Biochemist: The target is MaoC-like domain-containing protein: MNNENRIASDIGYSDIKVGAVYSFEKEFSQKDVMDFAKLTGDFSPLHVDEEFGKKSRFKRNVIHGMLAASLFSTLVGMYCPGKKCIYLSQTLKFRKPIFPGDRLLVKGTVISKSESIRVVTIKTEILVKDIVVTEGEAKAMVTEDE

The starting antibody Fv, numbered sequentially along each chain, is: VH: QVQLQESGPGLVKPSETLSLTCTVSGFLIKKDLWHWVRQAPGKGLEWLGVINDKGETNYNTPFTSRLTISVDTSKNQFSLKLSSVTAADTAVYYCARKTSYYLTHWGQGTLVTVSS VL: EIVLTQSPDFQSVTPKEKVTITCRASQSVSALLHWYQQKPDQSPKLLIKHISTPASGIPSRFSGSGSGTDFTLTINSLEAEDAATYYCQQDYGAHYTFGQGTKLEIK

In silico complex, binder last:
């Protein structure tokens, strides 16, 4: 579901269900890649130097793996658990390169919950043309209202 | 190769409990999500619920009071109990595995008839 | 609860014809809409995943399209083996649902 108003979901711990799935789509341009490089300082030539990218094994520039992975922060913070969470950990595996212009499907599945510490474990994935290109697991604590 | 096989009584009396077991081979119930789906004769598919390897469940709303799904990782099995059955619960019952994408592996299905 | 409504419920078709089956969701399901084929006396088989991607081994005559709430399964040049019931299924949010099914028979 597209979150056009940038309003985080408000899901309580007991309302988060095993097997629940959340997703959204995203596309990054070369300008977005340059903005990420400026923001983070990661100007590695593979991402920002066209000639270096052409000579690489990928034959073009690729987006930063961490730029793509940052979309898992959107999934956790805006979709599930949403506004009532503390993001505790995220594992990452970069399976395939992502290029500017690729249409990304970002998908999160609640695979388990830990009642005693109110932590949810979410399997997080990014797909391009239904191929998993980035994957990992997120753990987030669901906070109570103040 | 992952295979799922449902087993259990094919006939259950009204008001009693329907009980089925899905035996999983070729893959451990250590990961993924494990589902039950049913199909009444001549009708469409109806999702019942899901369980993970820790025994955490999520049931379709109409079944929350009658349905229990459980898992036994030592036997690599997961099970369904549906209490207080009526003739409306007569159906083919399928177990299924969901990877992170979709229901990829289905059992053959087993018909359970609710009749006196 | 997200309700999926398919159309038509039943269609009798001639081989080589183009067949279109629609699925309408009561609310957006993002890209989490899939199609299953169920032949008589068999368990369901995944046909199309994430709206438009054929599952492994699915013939090219099957395609899917749509977005948000309105989705379509298309069979270009129907074959006799395609006589089956087709279901759309969504897995967005907490609970999964199936459409009521579309049965295709060969004339």
């Amino acid at each position: 579901m597209n979150n056009e108003n940038r309003i985080a979901s408000d899901i309580g711990y007991s309302d988060i269900k095993v097997g629940a799935v959340y997703s959204f789509e995203k596309e990054f341009s070369q300008k977005d890649v340059m903005d990420f490089a400026k923001l983070t300082g990661d100007f590695s030539p593979l991402h920002v130097d066209e000639e270096f990218g052409k000579k690489s094994r990928f034959k073009r520039n690729v987006i930063h793996g961490m730029l793509a992975a940052s979309l898992f922060s959107t999934l956790v913070g805006m979709y599930c658990p949403g506004k009532k969470c503390i993001y505790l950990s995220q594992t990452l595996k970069f399976r395939k390169p992502i290029f500017p212009g690729d249409r990304l499907l970002v998908k999160g599945t609640v695979i388990s919950k830990s009642e005693s510490i109110r932590v949810v474990t979410i399997k997080t994935e990014i797909l391009v043309k239904d191929i998993v290109v980035t994957e990992g697991e997120a753990k987030a604590m669901v906070t109570e209202d103040e | 190769q992952v295979q799922l096989q449902e087993s259990g009584p094919g006939l259950v009396k009204p008001s009693e409990t329907l009980s089925l077991t899905c035996t999983v081979s070729g893959f451990l119930i250590k990961k993924d999500l494990w589902h039950w789906v049913r199909q009444a004769p001549g009708k469409g598919l109806e999702w019942l619920g899901v369980i993970n390897d820790k025994g955490e469940t999520n049931y379709n709303t109409p079944f929350t009071s009658r349905l229990t799904i459980s898992v036994d990782t030592s036997k690599n099995q997961f099970s369904l109990k549906l209490s207080s059955v009526t003739a409306a619960d007569t159906a083919v019952y399928y177990c299924a595995r969901k990877t992170s994408y979709y229901l990829t592996h289905w059992g053959q299905g087993t018909l359970v008839t609710v009749s006196s | 609860e997200i309700v999926l409504t398919q159309s038509p419920d039943f269609q009798s078709v001639t081989p080589k014809e183009k067949v279109t089956i629609t699925c309408r969701a009561s609310q957006s399901v993002s890209a989490l809409l899939h199609w299953y084929q169920q032949k008589p006396d068999q368990s369901p088989k995944l046909l199309i995943k994430h709206i438009s991607t054929p599952a492994s081994g699915i013939p090219s005559r099957f395609s899917g399209s749509g977005s948000g709430t309105d989705f379509t399964l298309t069979i270009n040049s129907l074959e006799a083996e395609d006589a089956a019931t087709y279901y759309c299924q969504q897995d967005y949010g907490a609970h999964y649902t199936f459409g009521q099914g579309t049965k295709l028979e060969i004339k």

Structural biologist: All structures and binding effects here are model predictions, so experiments might show something different.

Biochemist: The first trial is VL T53Y, in CDR-L2, where threonine rests against target D130. Is that a gain, a loss or neutral for binding?

Structural biologist: A predicted gain, so it enters the parent sequence. Tyrosine keeps that contact and also reaches target K129, probably because its ring covers more of this loop.

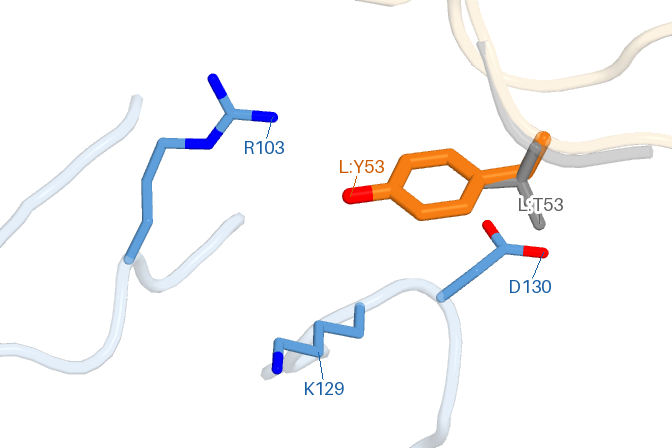
VL T53Y is shown near target R103, K129 and D130, with the old side chain gray, the new orange and target residues blue. The close-ups each come from a single predicted structure, whose polar contacts are dashed; the text counts only contacts that most of the models share.

Biochemist: In CDR-H2, VH N58 touches target K17 and hydrogen-bonds to the target's V18 backbone. What is expected of VH N58Y?

Structural biologist: Probably greatly diminished binding. No reliable pose emerges, but a bulky ring may be unable to reproduce asparagine's short hydrogen bond.

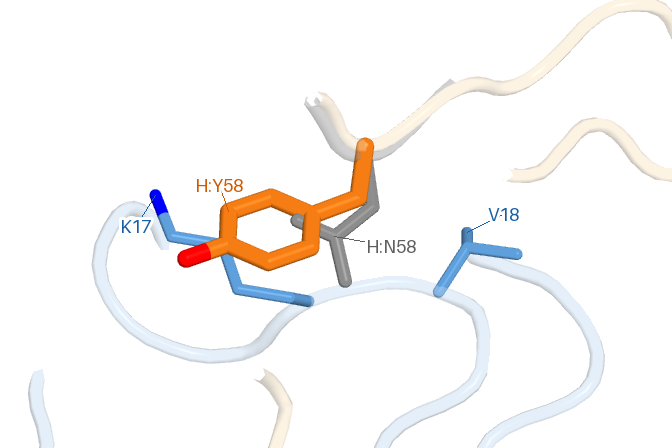
VH N58Y is shown with target K17 and V18.

Biochemist: VH Y102, in CDR-H3, has no stable target contact in the parent sequence. Should VH Y102G be avoided?

Structural biologist: No, it boosts predicted binding and is kept. Glycine makes no lasting contact either, while VL H50 replaces VL K49 in packing against target D130. The contacts don't clearly explain the gain.

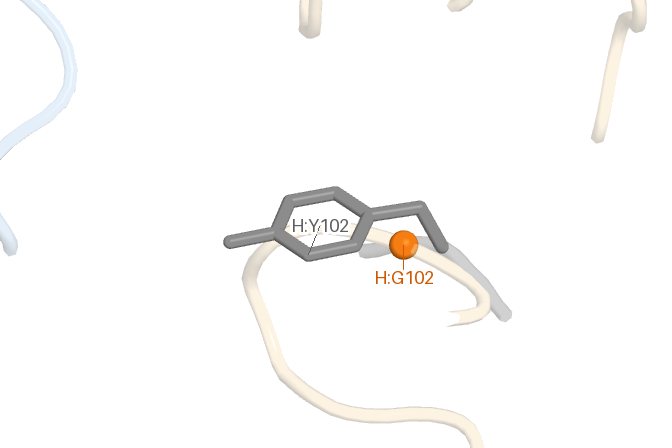
VH Y102G is shown with no target residue close enough to draw.

Biochemist: VL D91, in CDR-L3, grazes target V21. How would you label VL D91R?

Structural biologist: A large predicted loss, with no dependable pose. Arginine's length or reversed charge may be hard to accommodate beside this strand.

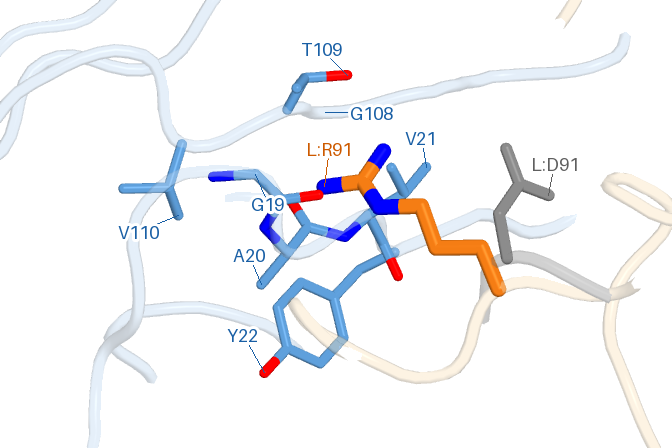
VL D91R is overlaid on the parent's pose near target V21, Y22 and T109.

Biochemist: In CDR-H2, VH E56 contacts target S112 and K113, hydrogen-bonding to the latter's backbone, while VL Y53 covers target K129 and D130. What should VH E56D with VL Y53T do?

Structural biologist: Probably weaken binding sharply. Aspartate, perhaps too short for the backbone bond, touches target V18 instead. Threonine gives up target K129, and VH K54 leaves target S112. Both substitutions may contribute.

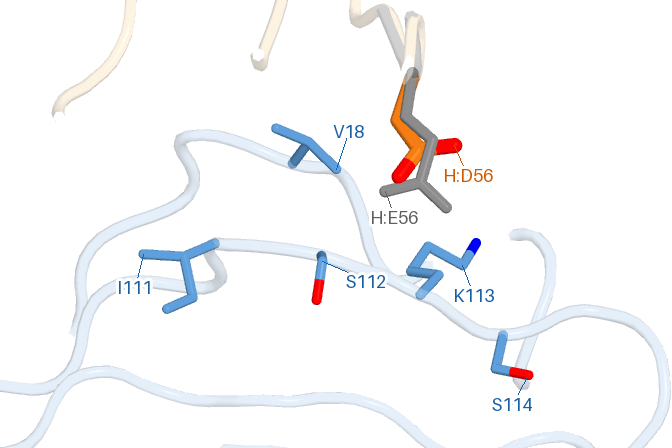
VH E56D is shown with target V18, S112 and K113.

Biochemist: VH N52, in CDR-H2, lies against target V18 and hydrogen-bonds to the target's I111 backbone. Is VH N52D one to avoid?

Structural biologist: Yes, predicted binding drops. Aspartate still meets target V18, but the backbone bond disappears, as does that of VH E56. The site likely needs a hydrogen-bond donor, which aspartate's side chain lacks.

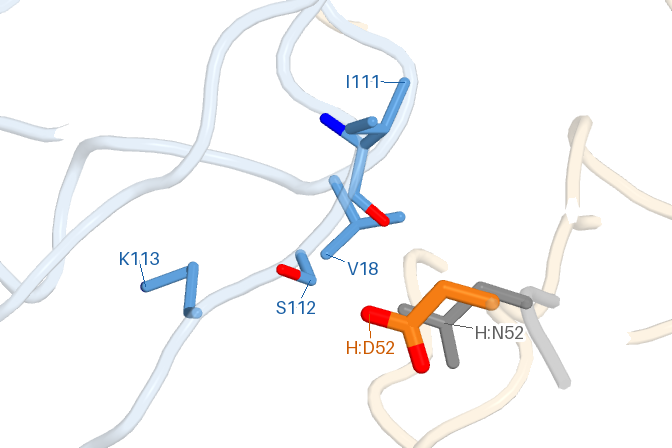
VH N52D is shown with target V18, I111 and K113.

Biochemist: VH Y101, in CDR-H3, leans on target L127, and VL D91 brushes target V21. Is VH Y101N with VL D91N a gain, a loss or neutral?

Structural biologist: A predicted loss. VH N101 only skims target D130, VL N91 still brushes target V21, and VL Y96 loses its bond to the target's G19 backbone. Losing the ring against leucine may matter, though neither substitution is isolated.

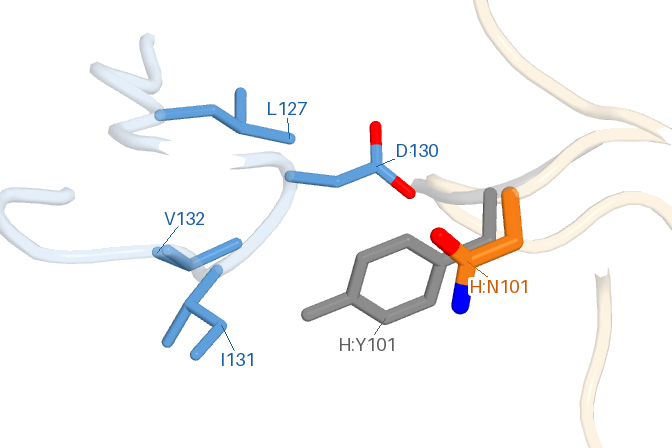
VH Y101N is shown with target L127, D130 and V132.

Biochemist: VL H50, in CDR-L2, touches target L105 and hydrogen-bonds to target K107 and D130. VH N52 holds the target's I111 backbone. What is expected of VH N52H with VL H50L?

Structural biologist: Probably much weaker binding, and the pose is uncertain. Disrupted hydrogen bonding at either site could be responsible.

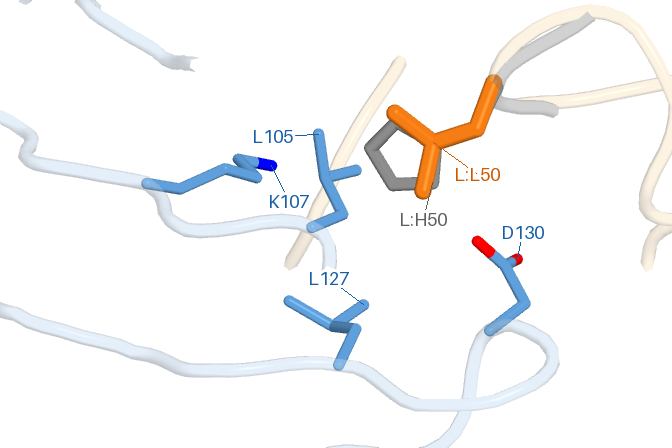
VL H50L is overlaid on the parent's pose near target L105, K107 and D130.

Biochemist: VH K98, in CDR-H3, scarcely reaches target V21. Should VH K98Q be avoided?

Structural biologist: Yes, modelled binding falls steeply. Glutamine lightly touches target V21 and T109, which doesn't explain the drop. The lysine's charge might help organize the binder's loops.

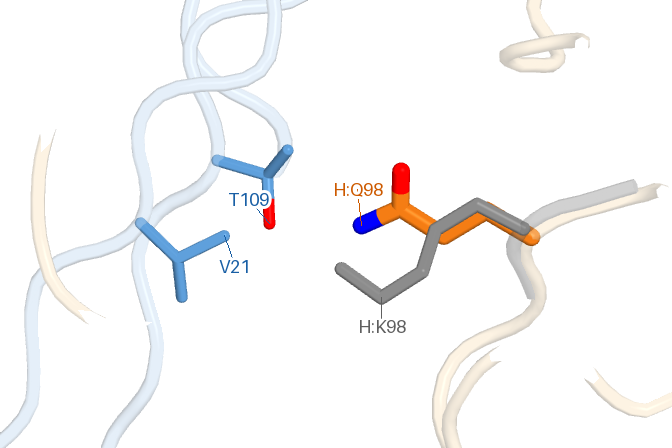
VH K98Q is shown with target V21 and T109.

Biochemist: VH L33, in CDR-H1, grazes target V18, G19 and T109 through I111. VL S30, in CDR-L1, hydrogen-bonds to target S23. How would you label VH L33N with VL S30G?

Structural biologist: A computed loss. Asparagine grazes only target G19 and T109, glycine loses the serine's bond, and VH S100 loses one to target K123. Either the lost hydrophobic surface or the missing hydroxyl could matter.

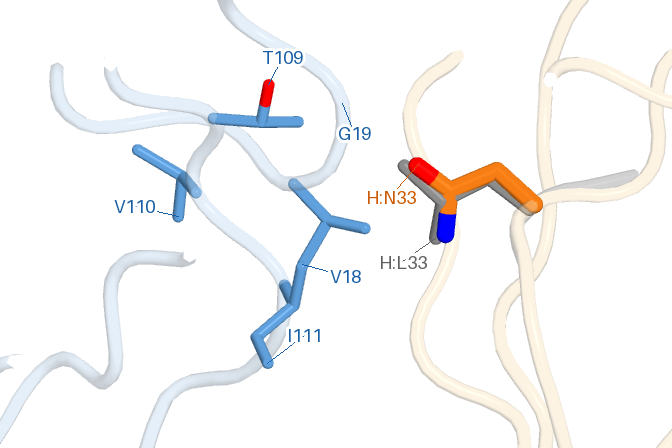
VH L33N is shown with target V18, G19, T109 and I111.

Biochemist: Framework residue VL K49 forms a salt bridge with target D130. What is the likely outcome of VL K49N?

Structural biologist: Probably diminished binding. Asparagine has no persistent contact, and VL H50 lets go of target D130. VH Y101 bonds to that residue's backbone but leaves target L127. The positive charge seems to anchor this acidic site.

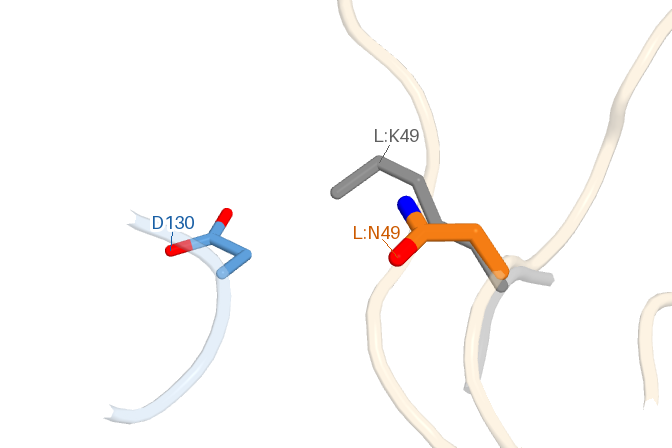
VL K49N is shown with target D130.

Biochemist: VH L33 only lightly meets the target around V18 and T109. Should we avoid VH L33F?

Structural biologist: Yes, expected binding declines. Phenylalanine presses against target V18, G19, T109 and I111, but VH K54 and VH E56 lose packing with target S112 and K113, respectively. The ring may displace CDR-H2.

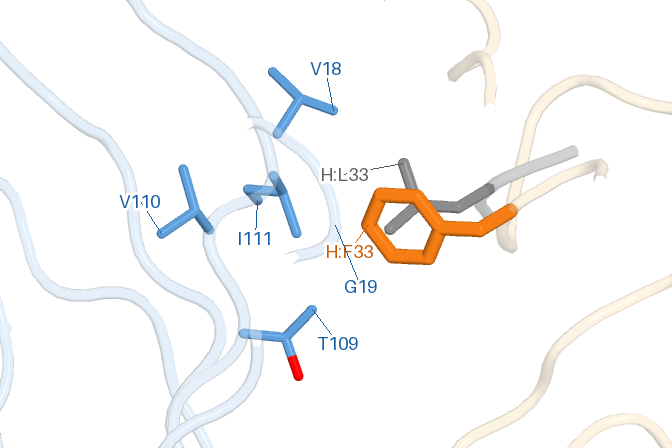
VH L33F is shown with target V18, G19, T109 and I111.

Biochemist: VL A94, in CDR-L3, sits against target K17. Gain, loss or neutral for VL A94Y?

Structural biologist: A large predicted loss. Tyrosine contacts target I11, D15, I16, K17 and A20, and hydrogen-bonds to the target's Y22 and D15 backbone. These additions don't explain the result, though fitting the ring may carry a cost.

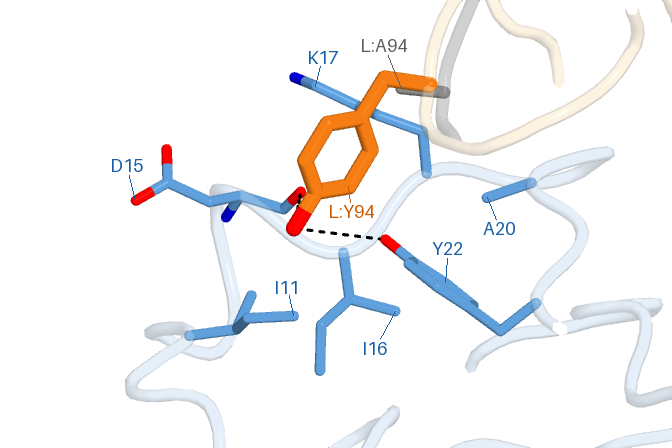
VL A94Y is shown with target D15, K17 and Y22.

Biochemist: VH S100, in CDR-H3, hydrogen-bonds to target K123 and E125, and through its backbone to target K107. VL Y96, in CDR-L3, bonds to the target's G19 backbone. What is expected of VH S100T with VL Y96I?

Structural biologist: Probably improved binding, and both join the parent sequence. Threonine keeps the bonds except that to target K123, and packs against target E125 and L127. Isoleucine makes no stable contact, while VH Y101 gains a bond to the target's D130 backbone. Threonine's extra methyl may improve the fit, but the credit can't be divided.

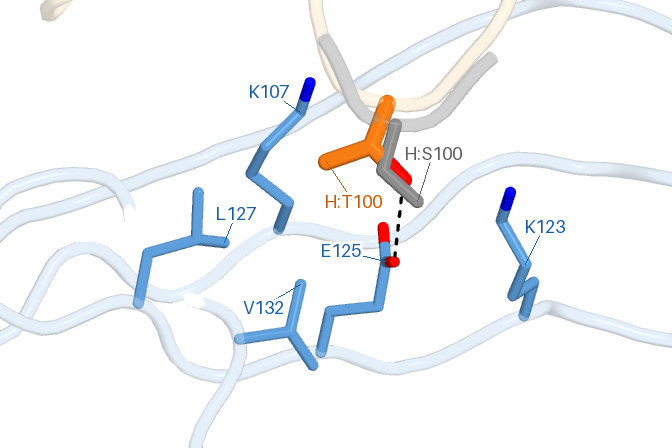
VH S100T is shown with target K107, K123, E125 and L127.

Biochemist: VL Y92, in CDR-L3, rests on target Y22. Should VL Y92P be avoided?

Structural biologist: Yes, predicted binding drops. Proline merely brushes target V21, and VH N52 and VL S30 lose packing. Removing the aromatic contact or constraining the loop could explain it.

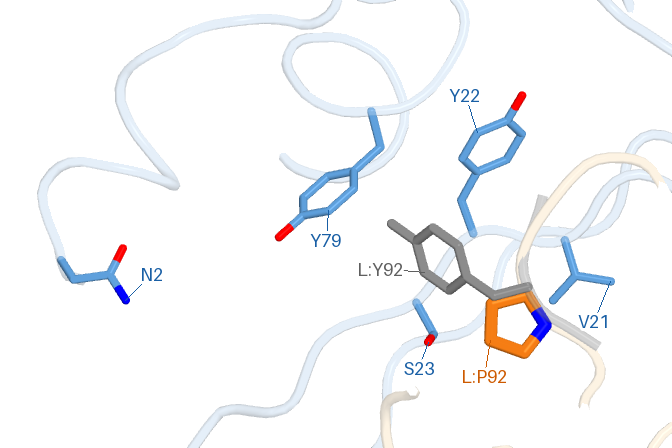
VL Y92P is shown with target V21, Y22 and S23.

Biochemist: VH Y101 contacts target L127 and D130, bonding to the latter's backbone, and VL S28, in CDR-L1, skims target M1. How would you label VH Y101W with VL S28R?

Structural biologist: About neutral in the predictions, so the parent sequence stays. Tryptophan keeps the backbone bond and lies against target L127 and V132, while arginine finds no steady partner. Either aromatic ring may serve here.

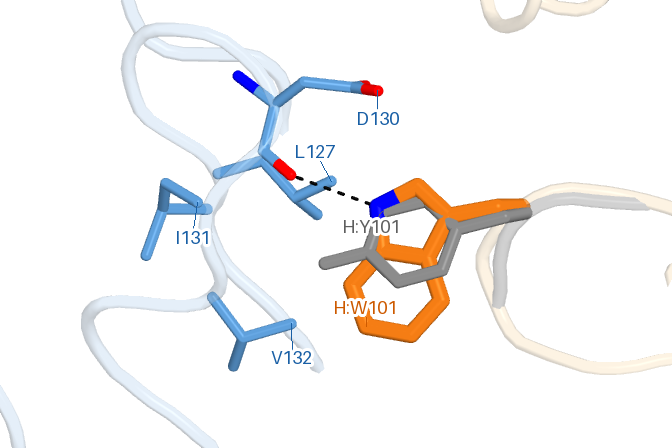
VH Y101W is shown with target L127, D130 and V132.

Biochemist: Which design is best overall?

Structural biologist: The one carrying VH S100T, VH Y102G, VL T53Y and VL Y96I. It is predicted to bind far better than the start, with a confidently modelled interface: VH: QVQLQESGPGLVKPSETLSLTCTVSGFLIKKDLWHWVRQAPGKGLEWLGVINDKGETNYNTPFTSRLTISVDTSKNQFSLKLSSVTAADTAVYYCARKTTYGLTHWGQGTLVTVSS VL: EIVLTQSPDFQSVTPKEKVTITCRASQSVSALLHWYQQKPDQSPKLLIKHISYPASGIPSRFSGSGSGTDFTLTINSLEAEDAATYYCQQDYGAHITFGQGTKLEIK

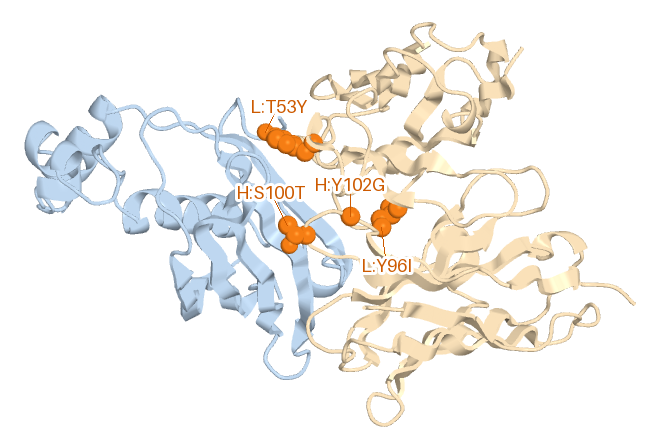
The final complex shows the target pale blue, the binder pale orange and side chains differing from the start as orange spheres.

Biochemist: What does this target want from a binder?

Structural biologist: The predictions favor hydrogen bonds to its backbone from VH N52, VH E56, VH N58 and VL G93. Around target D130, they favor positively charged VL K49, hydrogen-bonding VL H50 and aromatic VL Y53. Target L127 suits an aromatic at VH 101, and target Y22 suits VL Y92. They also favor glycine at VH 102, and VH T100 paired with VL I96.

They argue against bulky rings at VH 33, VH 58 and VL 94, aspartate at VH 52, proline at VL 92, neutralizing VH K98 or VL K49, and arginine at VL 91. More contacts alone do not ensure better predicted binding.